The target is an importin subunit alpha-1-like protein from Trifolium medium, possibly a single domain of it, and the starting design is a helical minibinder of 81 residues.

Target: MQAVIEAGLIVQLVSLLQNAEFEIKKEAAWAIKNATSRGSDEQIKYLVGQDCIKPLCDLLVCPDSDSTIISVCLEGLVNILNVGKRENSNLYASKIRGSEEEFKKIENLLNHDNPEICSWAAKLLKNFSV

Starting design: DEIEELEEELAELEEAEEEGGDDEEYRRRFRRIFDRVMEILEEEGSWAYWILRPLFRSYFFLRREGRRVLRQILEALEAAQ

Predicted structure:
């Protein structure tokens, strides 16, 4: 019961994050960030397996994204990378690092005017210094 | 049972929107259904509770996309009975 509900919900939310209008993408990003905050390592691995990392990174550079939604996406990514560290060899950090496009999106946020975003970006980038 | 009642309420809400009902009444009815689903998920200790919790903050999600999410949850809950 729980696994069926969770699996279906995650598929829908990642699809919305990828394909929906911006205001709906924002709702999906908040939901996914909360999922990463409260999920077990297995639940978060399922979320990543539905390809949530790329659309989270896409929102970081979206012209419509404000500081609040950028912070939400960065928090979600930090939570995902923490799971990857526990799973061995920084699994998800290696995936992002191997994508120059995604890595650059995060790196550019170090220059953001909002110090909270800079802090999140710096926290996230520590995962790539290995 | 309660899950079937919620599914019927959601179907009625979809019909009311197609007929051009009042926006404020629509939002109130959606919120009522959403809150009851959230209570069920919280009582079961479901991860879905935490995933859906922030969605109270945007009225854009209350339309077709929100109905689709709630319908999927209710269908899964009914199948598990």
């Amino acid at each position: 019961m729980q696994a069926v509900i969770e699996a279906g919900l995650i598929v829908q939310l990642v699809s919305l994050l990828q394909n929906a209008e911006f205001e709906i993408k924002k709702e999906a990003a908040w939901a996914i960030k909360n999922a990463t905050s409260r999920g077990s390592d297995e639940q978060i691995k399922y979320l990543v397996g539905q390809d949530c990392i790329k659309p989270l990174c896409d929102l970081l550079v979206c012209p419509d994204s404000d500081s609040t939604i950028i912070s939400v996406c960065l928090e979600g990514l930090v939570n995902i990378l923490n799971v990857g560290k526990r799973e061995n060899s920084n699994l998800y950090a290696s995936k992002i690092r191997g994508s120059e496009e995604e890595f650059k999106k995060i790196e550019n946020l170090l220059n953001h005017d909002n110090p909270e975003i800079c802090s999140w970006a710096a926290k996230l980038l520590k995962n790539f210094s290995v | 049972d309660e899950i079937e009642e919620l599914e019927e309420e959601l179907a009625e809400l979809e019909e009311a929107e197609e007929e051009g009902g009042d926006d404020e009444e629509y939002r109130r009815r959606f919120r009522r259904i959403f809150d009851r689903v959230m209570e069920i998920l919280e009582e079961e200790g479901s991860w879905a509770y935490w995933i859906l919790r922030p969605l109270f903050r945007s009225y854009f999600f209350l339309r077709r996309e929100g109905r689709r999410v709630l319908r999927q949850i209710l269908e899964a809950l009914e199948a598990a009975q």

All structures and binding effects here are computed predictions, not experimental findings.

The binder's third helix lies across the target's helices. Binder Trp47 reaches target Glu6, Ile10, Ala35, Arg38, Gly39 and Gln43, while binder Ile51 and Leu52 meet target Leu9. The following loop and fourth helix cover the area around target Trp30 and Glu27, and the fifth helix runs past target Gln12 and Ile5. Every replacement is made in the binder, starting from the incumbent, the best design so far.

## Variant 1: I51D

Ile51 rests against target Leu9, Ala31 and Ala35. Does I51D leave binding unchanged?

Prediction: No, binding goes down. The variant cannot be placed reliably, probably because a charged carboxylate is costly to bury among nonpolar side chains.

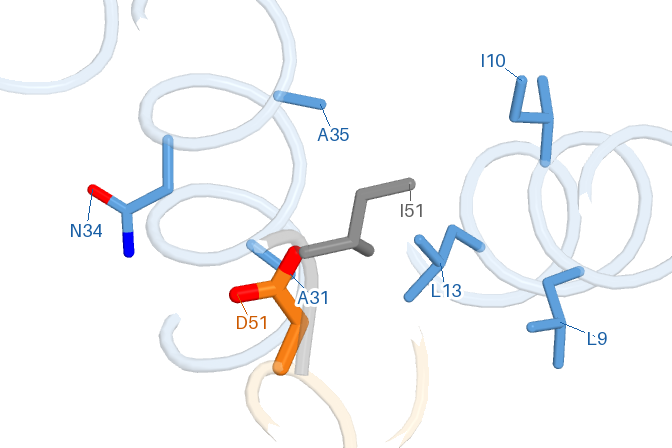
I51D near target Leu9, Ala31 and Ala35, with the old side chain gray, the new one orange and target residues blue, as in all close-ups. Dashes in these pictures mark polar contacts in a single prediction; the description keeps to bonds found in a majority of the models.

## Variant 2: S46F, W50Y, S58A

Ser46 grazes target Gln2, Trp50 meets target Asn34 and Arg38, and Ser58 hydrogen-bonds to target Glu27. Would S46F, W50Y and S58A leave binding unaffected?

Prediction: No, binding would rise greatly, and this variant becomes the incumbent. Phe46 covers target Gln2 and Ile5, Tyr50 adds a hydrogen bond to target Arg38, and Ala58 meets target Ile24 while bonding through its backbone to target Glu27. Closer packing may explain the gain, but no single replacement can be credited.

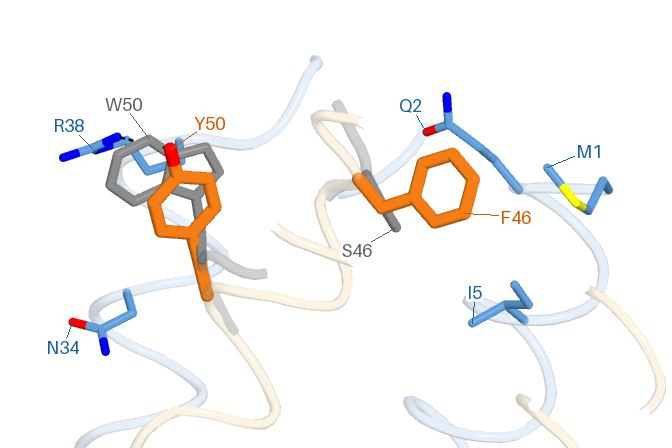
W50Y and S46F beside target Gln2, Ile5, Asn34 and Arg38.

## Variant 3: A48S, Y50M, L52V

Ala48 and Leu52 lie by target Leu9, and Tyr50 bonds to target Asn34 and Arg38. Would swapping in A48S, Y50M and L52V be an upgrade?

Prediction: No, a large downgrade. Met50 keeps both neighbors but neither hydrogen bond, Val52 still reaches target Leu9, and Ser48 makes little contact. The lost bonds may matter, as may added polarity at 48.

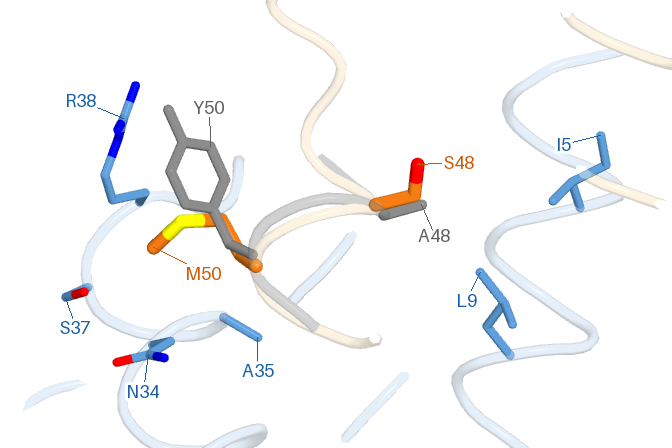
Y50M and A48S near target Leu9, Asn34 and Arg38.

## Variant 4: A16L, F46N, Y59F

Ala16 is outside the interface, Phe46 covers target Gln2 and Ile5, and Tyr59 meets target Gln12 and Leu16. Does the A16L, F46N, Y59F variant bind better or worse?

Prediction: Neither, it is about the same, so the incumbent stays. Asn46 hydrogen-bonds to target Gln2 and Phe59 also reaches target Leu9, perhaps offsetting the lost ring at 46.

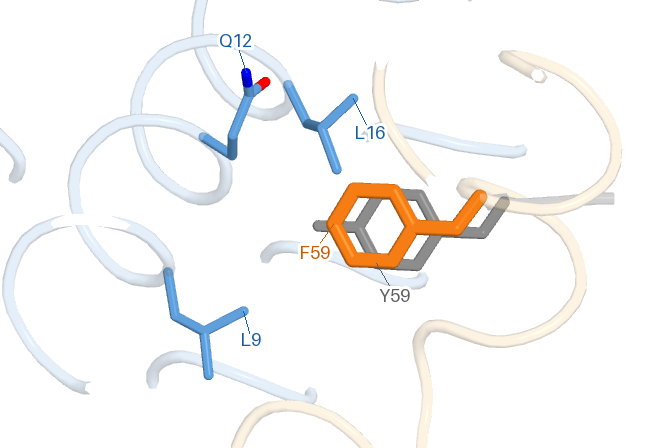
Y59F beside target Leu9, Gln12 and Leu16.

## Variant 5: R67I

Arg67, in the fifth helix, makes no lasting target contact. Would R67I improve our hit?

Prediction: No, it is a lateral change and is not kept. Ile67 also stays clear of the target, which probably explains the indifference.

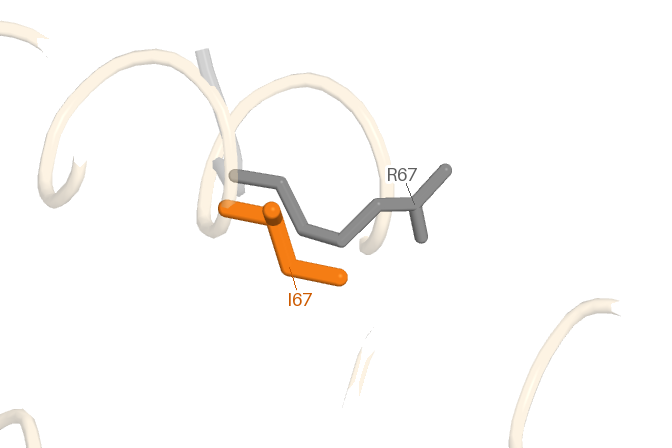
R67I, with no target residue close enough to show.

## Variant 6: E65I

Glu65, in the same helix, hydrogen-bonds to target Gln12. Does E65I strengthen the binder's hold?

Prediction: Yes, binding strengthens, giving a new incumbent. Ile65 only brushes target Gln12, but binder Ile51 and Leu55 move toward target Leu13 and Leu16, giving up target Ala35 and Ala31. Binder Arg57 gains a backbone hydrogen bond to target Glu27. Removing a charge beside the leucine patch may allow better seating.

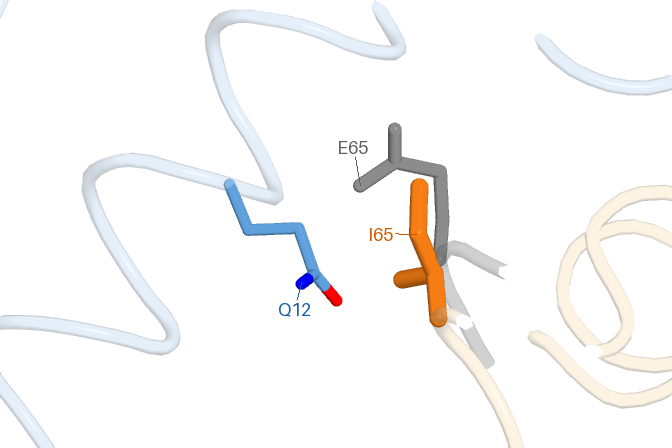
E65I beside target Gln12.

## Variant 7: A16E, L55K, A58S

Leu55 contacts target Leu13, Leu16 and Glu27, Ala58 meets target Ile24, and Ala16 has no partner. Do A16E, L55K and A58S leave binding unchanged?

Prediction: No, binding falls sharply. The binder shifts, Lys55 finds no stable contact and Ser58 leaves target Ile24. A charge facing the leucines is a plausible cause, though it is not isolated.

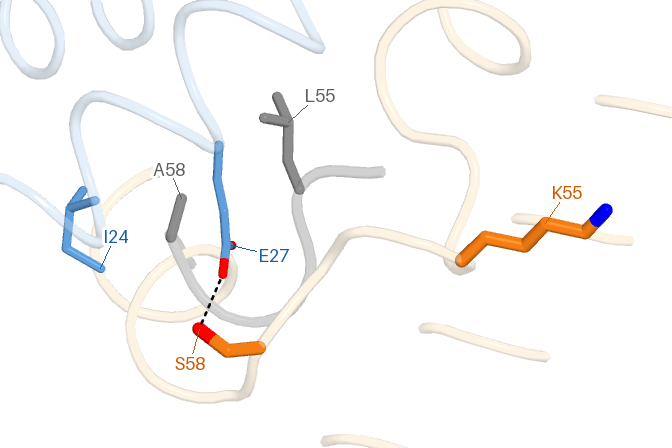
L55K and A58S near target Ile24 and Glu27, with the old binder laid onto the new pose.

## Variant 8: L55V, R68D, I73E

Leu55 sits on the leucine patch, Arg68 has no steady partner, and Ile73 skims target Ile5. Would L55V, R68D and I73E leave binding unaffected?

Prediction: No, binding would drop steeply, with no dependable placement. Valine may be too short for the patch, and the new acids may disturb the fifth helix.

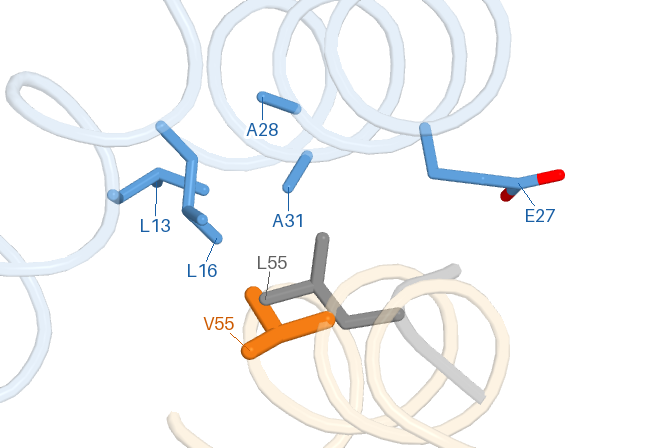
L55V near target Leu13, Leu16 and Glu27.

## Variant 9: E7R

Glu7 lies in the first helix, away from the target. Suppose someone swaps in E7R: is that an upgrade?

Prediction: No, a major downgrade. Arg7 makes no lasting contact either, yet binder Ile51 and Leu55 slip off target Leu13 and Leu16. The contacts do not explain how this distant replacement acts.

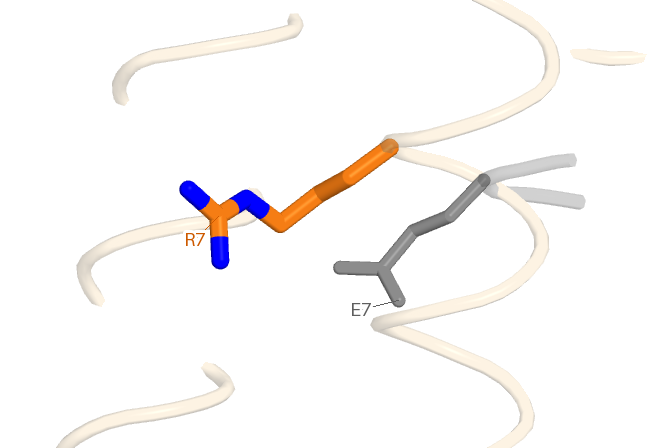
E7R, with no target residue within drawing range.

## Variant 10: W47E, Y50H, Y59N

Trp47 spans the site from target Glu6 to Gln43, Tyr50 lies against target Asn34 and Arg38, and Tyr59 bonds to target Gln12. Is binding better or worse with W47E, Y50H and Y59N?

Prediction: Much worse, and the arrangement becomes uncertain. Trading the broad indole for an acid near target Glu6 is a likely contributor.

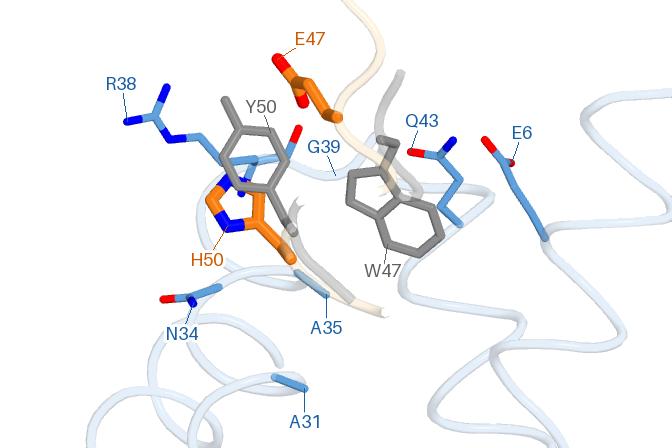
W47E and Y50H near target Glu6, Ala35 and Arg38, with the variant laid onto the earlier pose.

## Variant 11: F61W, V69A, Q72H

Phe61 rests on target Ile24, Val69 grazes target Leu9 and Gln12, and Gln72 grazes target Ile5. Would F61W, V69A and Q72H improve our hit?

Prediction: No, a severe setback, leaving no trustworthy docking. These modest contacts do not explain it, though the size changes might upset the binder's own packing.

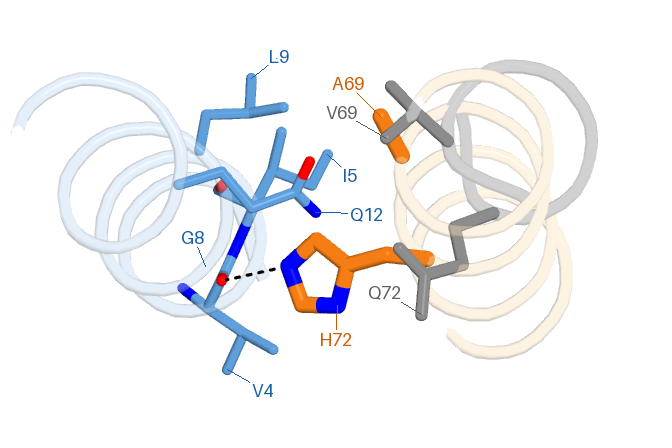
Q72H and V69A near target Ile5, Leu9 and Gln12.

## Variant 12: L55N, F56R, Q72K

Leu55 covers target Leu13 and Leu16, while Phe56 and Gln72 lightly touch target Glu27 and Ile5, respectively. Do L55N, F56R and Q72K strengthen the hold?

Prediction: No, binding gets far weaker, and the binder finds no clear seat. Again a combination removing Leu55 fares badly, suggesting that its length and nonpolar character both matter.

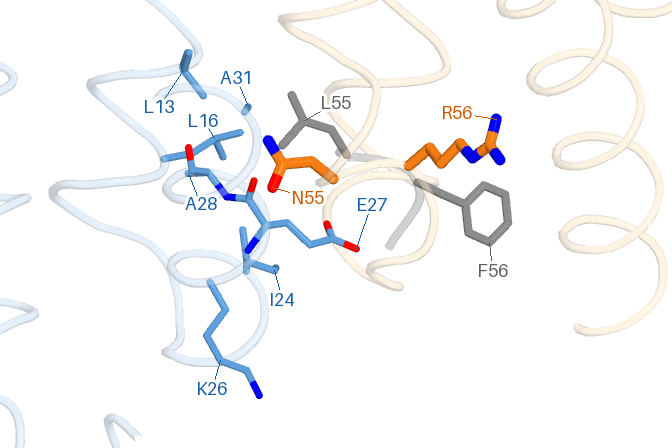
L55N and F56R near target Leu13, Leu16 and Glu27, with the variant overlaid on the earlier pose.

## Variant 13: A48E

Ala48, in the third helix, just reaches target Glu6 and Leu9. Does A48E leave binding unchanged?

Prediction: No, binding plunges, and no reliable complex emerges. Glutamate probably crowds this spot and repels target Glu6.

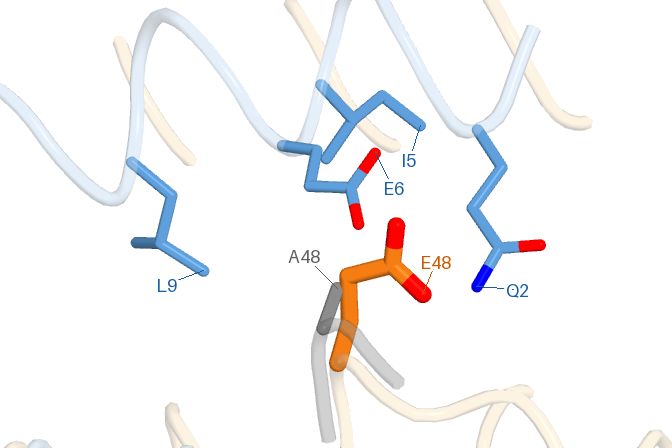
A48E beside target Glu6 and Leu9.

## Variant 14: F46S, F56G, Y59F

Phe46 meets target Gln2, Phe56 skims target Glu27, and Tyr59 bonds to target Gln12. Would F46S, F56G and Y59F leave binding unaffected?

Prediction: No, binding would drop. All three new residues make only faint contact, and binder Ile51 and Leu55 leave target Leu13 and Leu16. The lost hydroxyl may contribute, although Y59F was tolerated in an earlier combination.

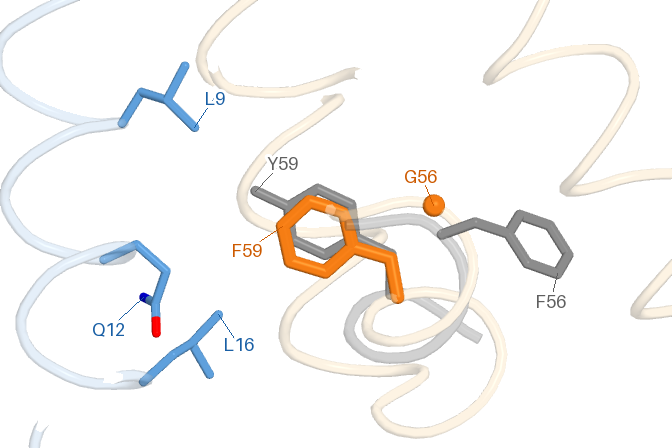
Y59F and F56G, with target Leu9, Gln12 and Leu16.

## Variant 15: A48W, P54K, A58F

Ala48 borders target Glu6 and Leu9, Pro54 lies on target Trp30 and Ala31, and Ala58 meets target Ile24. Would A48W, P54K and A58F be an upgrade?

Prediction: No, a heavy downgrade. Trp48 makes broad contact, but the binder moves and its Trp47 loses target Glu6, Ile10 and the hydrogen bond to target Ala35. The added bulk seems to displace existing packing.

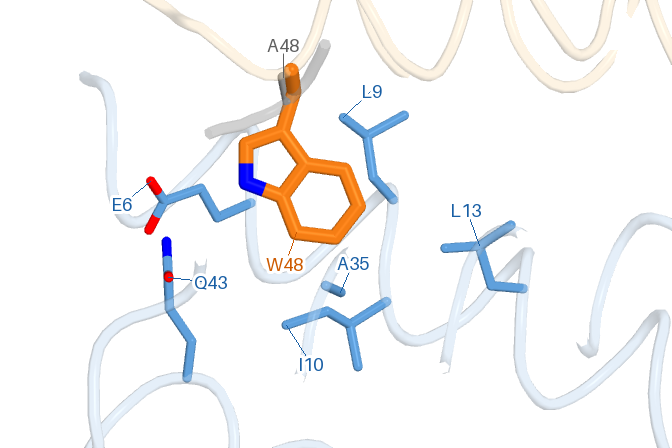
A48W among target Glu6, Leu9, Ile10, Leu13 and Ala35.

## Variant 16: A16F

Ala16, in the first helix, has no steady target partner. Does A16F bind better or worse?

Prediction: Neither, it is about the same, and the incumbent stays. Phe16 also remains outside the interface, where its size probably matters little.

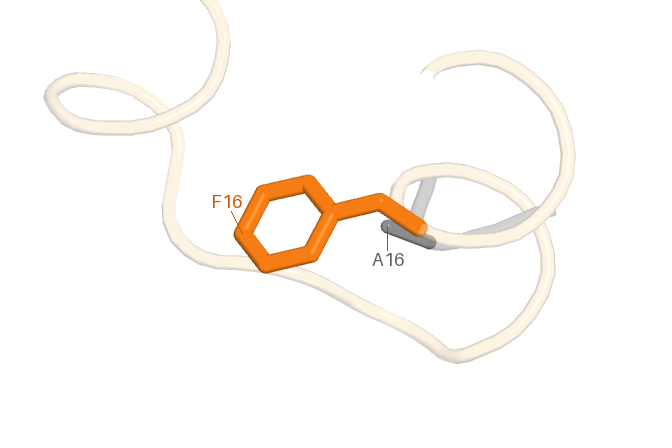
A16F, with no target residue near enough to appear.

## Variant 17: E43A, F56G, F61R

Glu43 lacks a partner, Phe56 brushes target Glu27, and Phe61 rests on target Ile24. Would E43A, F56G and F61R improve our hit?

Prediction: No, the change is lateral and is not adopted. Arg61 forms a salt bridge with target Glu21 while binder Leu62 covers target Ile24, plausibly an even trade.

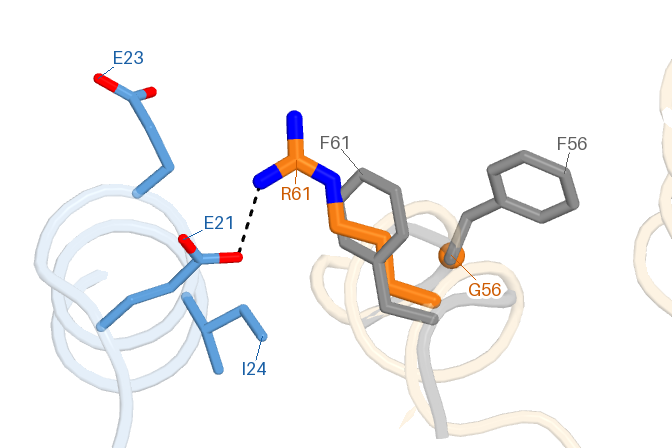
F61R and F56G near target Glu21, Glu23 and Ile24.

## Variant 18: F46S, Y50H, F61I

Phe46 meets target Gln2, Tyr50 target Asn34 and Arg38, and Phe61 target Ile24. Do F46S, Y50H and F61I strengthen the hold?

Prediction: No, binding stays roughly level, so the incumbent remains. Each new residue keeps its predecessor's partners, and Ser46 and His50 add hydrogen bonds, perhaps compensating for lost contact with the target's leucines.

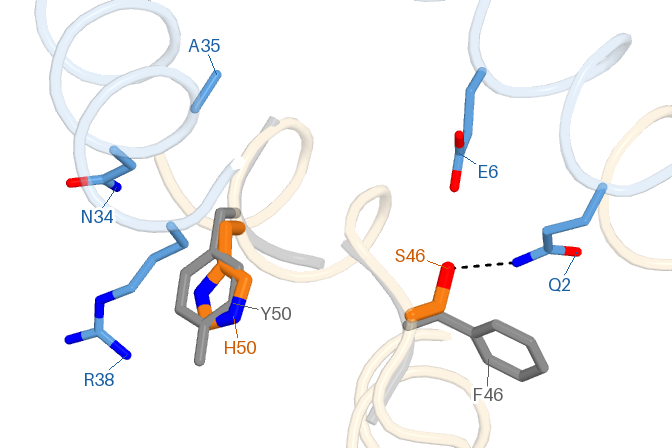
Y50H and F46S beside target Gln2, Asn34 and Arg38.

## Variant 19: Y50E, I51V, P54V

Tyr50 lies against target Asn34 and Arg38, Ile51 against target Leu9 and Leu13, and Pro54 against target Trp30 and Ala31. Do Y50E, I51V and P54V leave binding unchanged?

Prediction: No, binding goes far down, with no credible placement. Losing a ring, shortening a nonpolar contact and freeing the loop could each contribute.

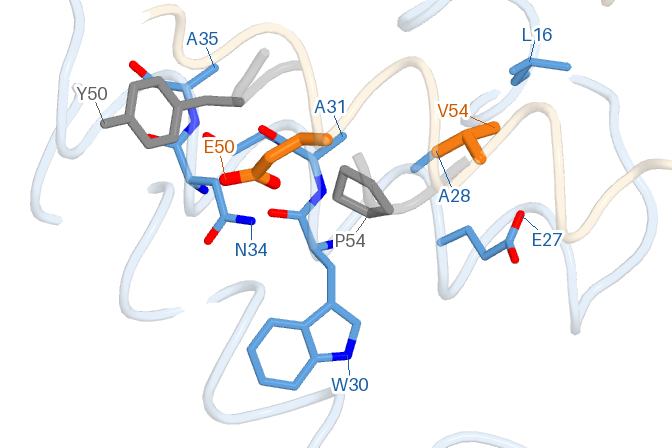
P54V and Y50E near target Trp30, Ala31 and Asn34, with the variant superimposed on the earlier pose.

## What this target wants

The best design is variant 6, carrying S46F, W50Y, S58A and E65I. It is predicted to bind far better than the start, with a confidently modelled interface.

Final design: DEIEELEEELAELEEAEEEGGDDEEYRRRFRRIFDRVMEILEEEGFWAYYILRPLFRAYFFLRRIGRRVLRQILEALEAAQ

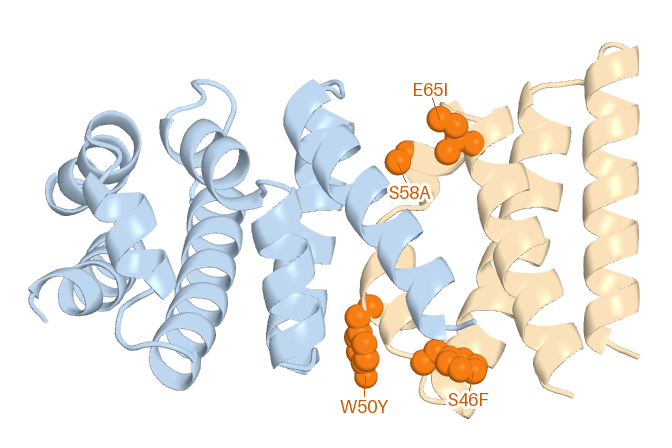
The final complex, with the target pale blue, the binder pale orange and side chains that differ from the start as orange spheres.

The predictions favor a nonpolar center, with binder Ile51, Leu52 and Leu55 over target Leu9, Leu13 and Leu16. Around it they favor binder Trp47 reaching target Ile10 and Ala35, a polar ring such as tyrosine or histidine at 50 against target Asn34 and Arg38, and binder Pro54 on target Trp30. Alanine suits 48 and 58, binder Tyr59 bonds to target Gln12, and binder Arg57 pairs with target Glu23. Much of this rests on combined replacements or on contacts alone.

Single replacements favor isoleucine over glutamate at 65 and argue against acids at 48 and 51 and, for unclear reasons, arginine at 7. Combinations caution against shortening Leu55, making it polar, or adding bulk at 48 and 58. Binder positions 16, 46, 61 and 67 appear more tolerant.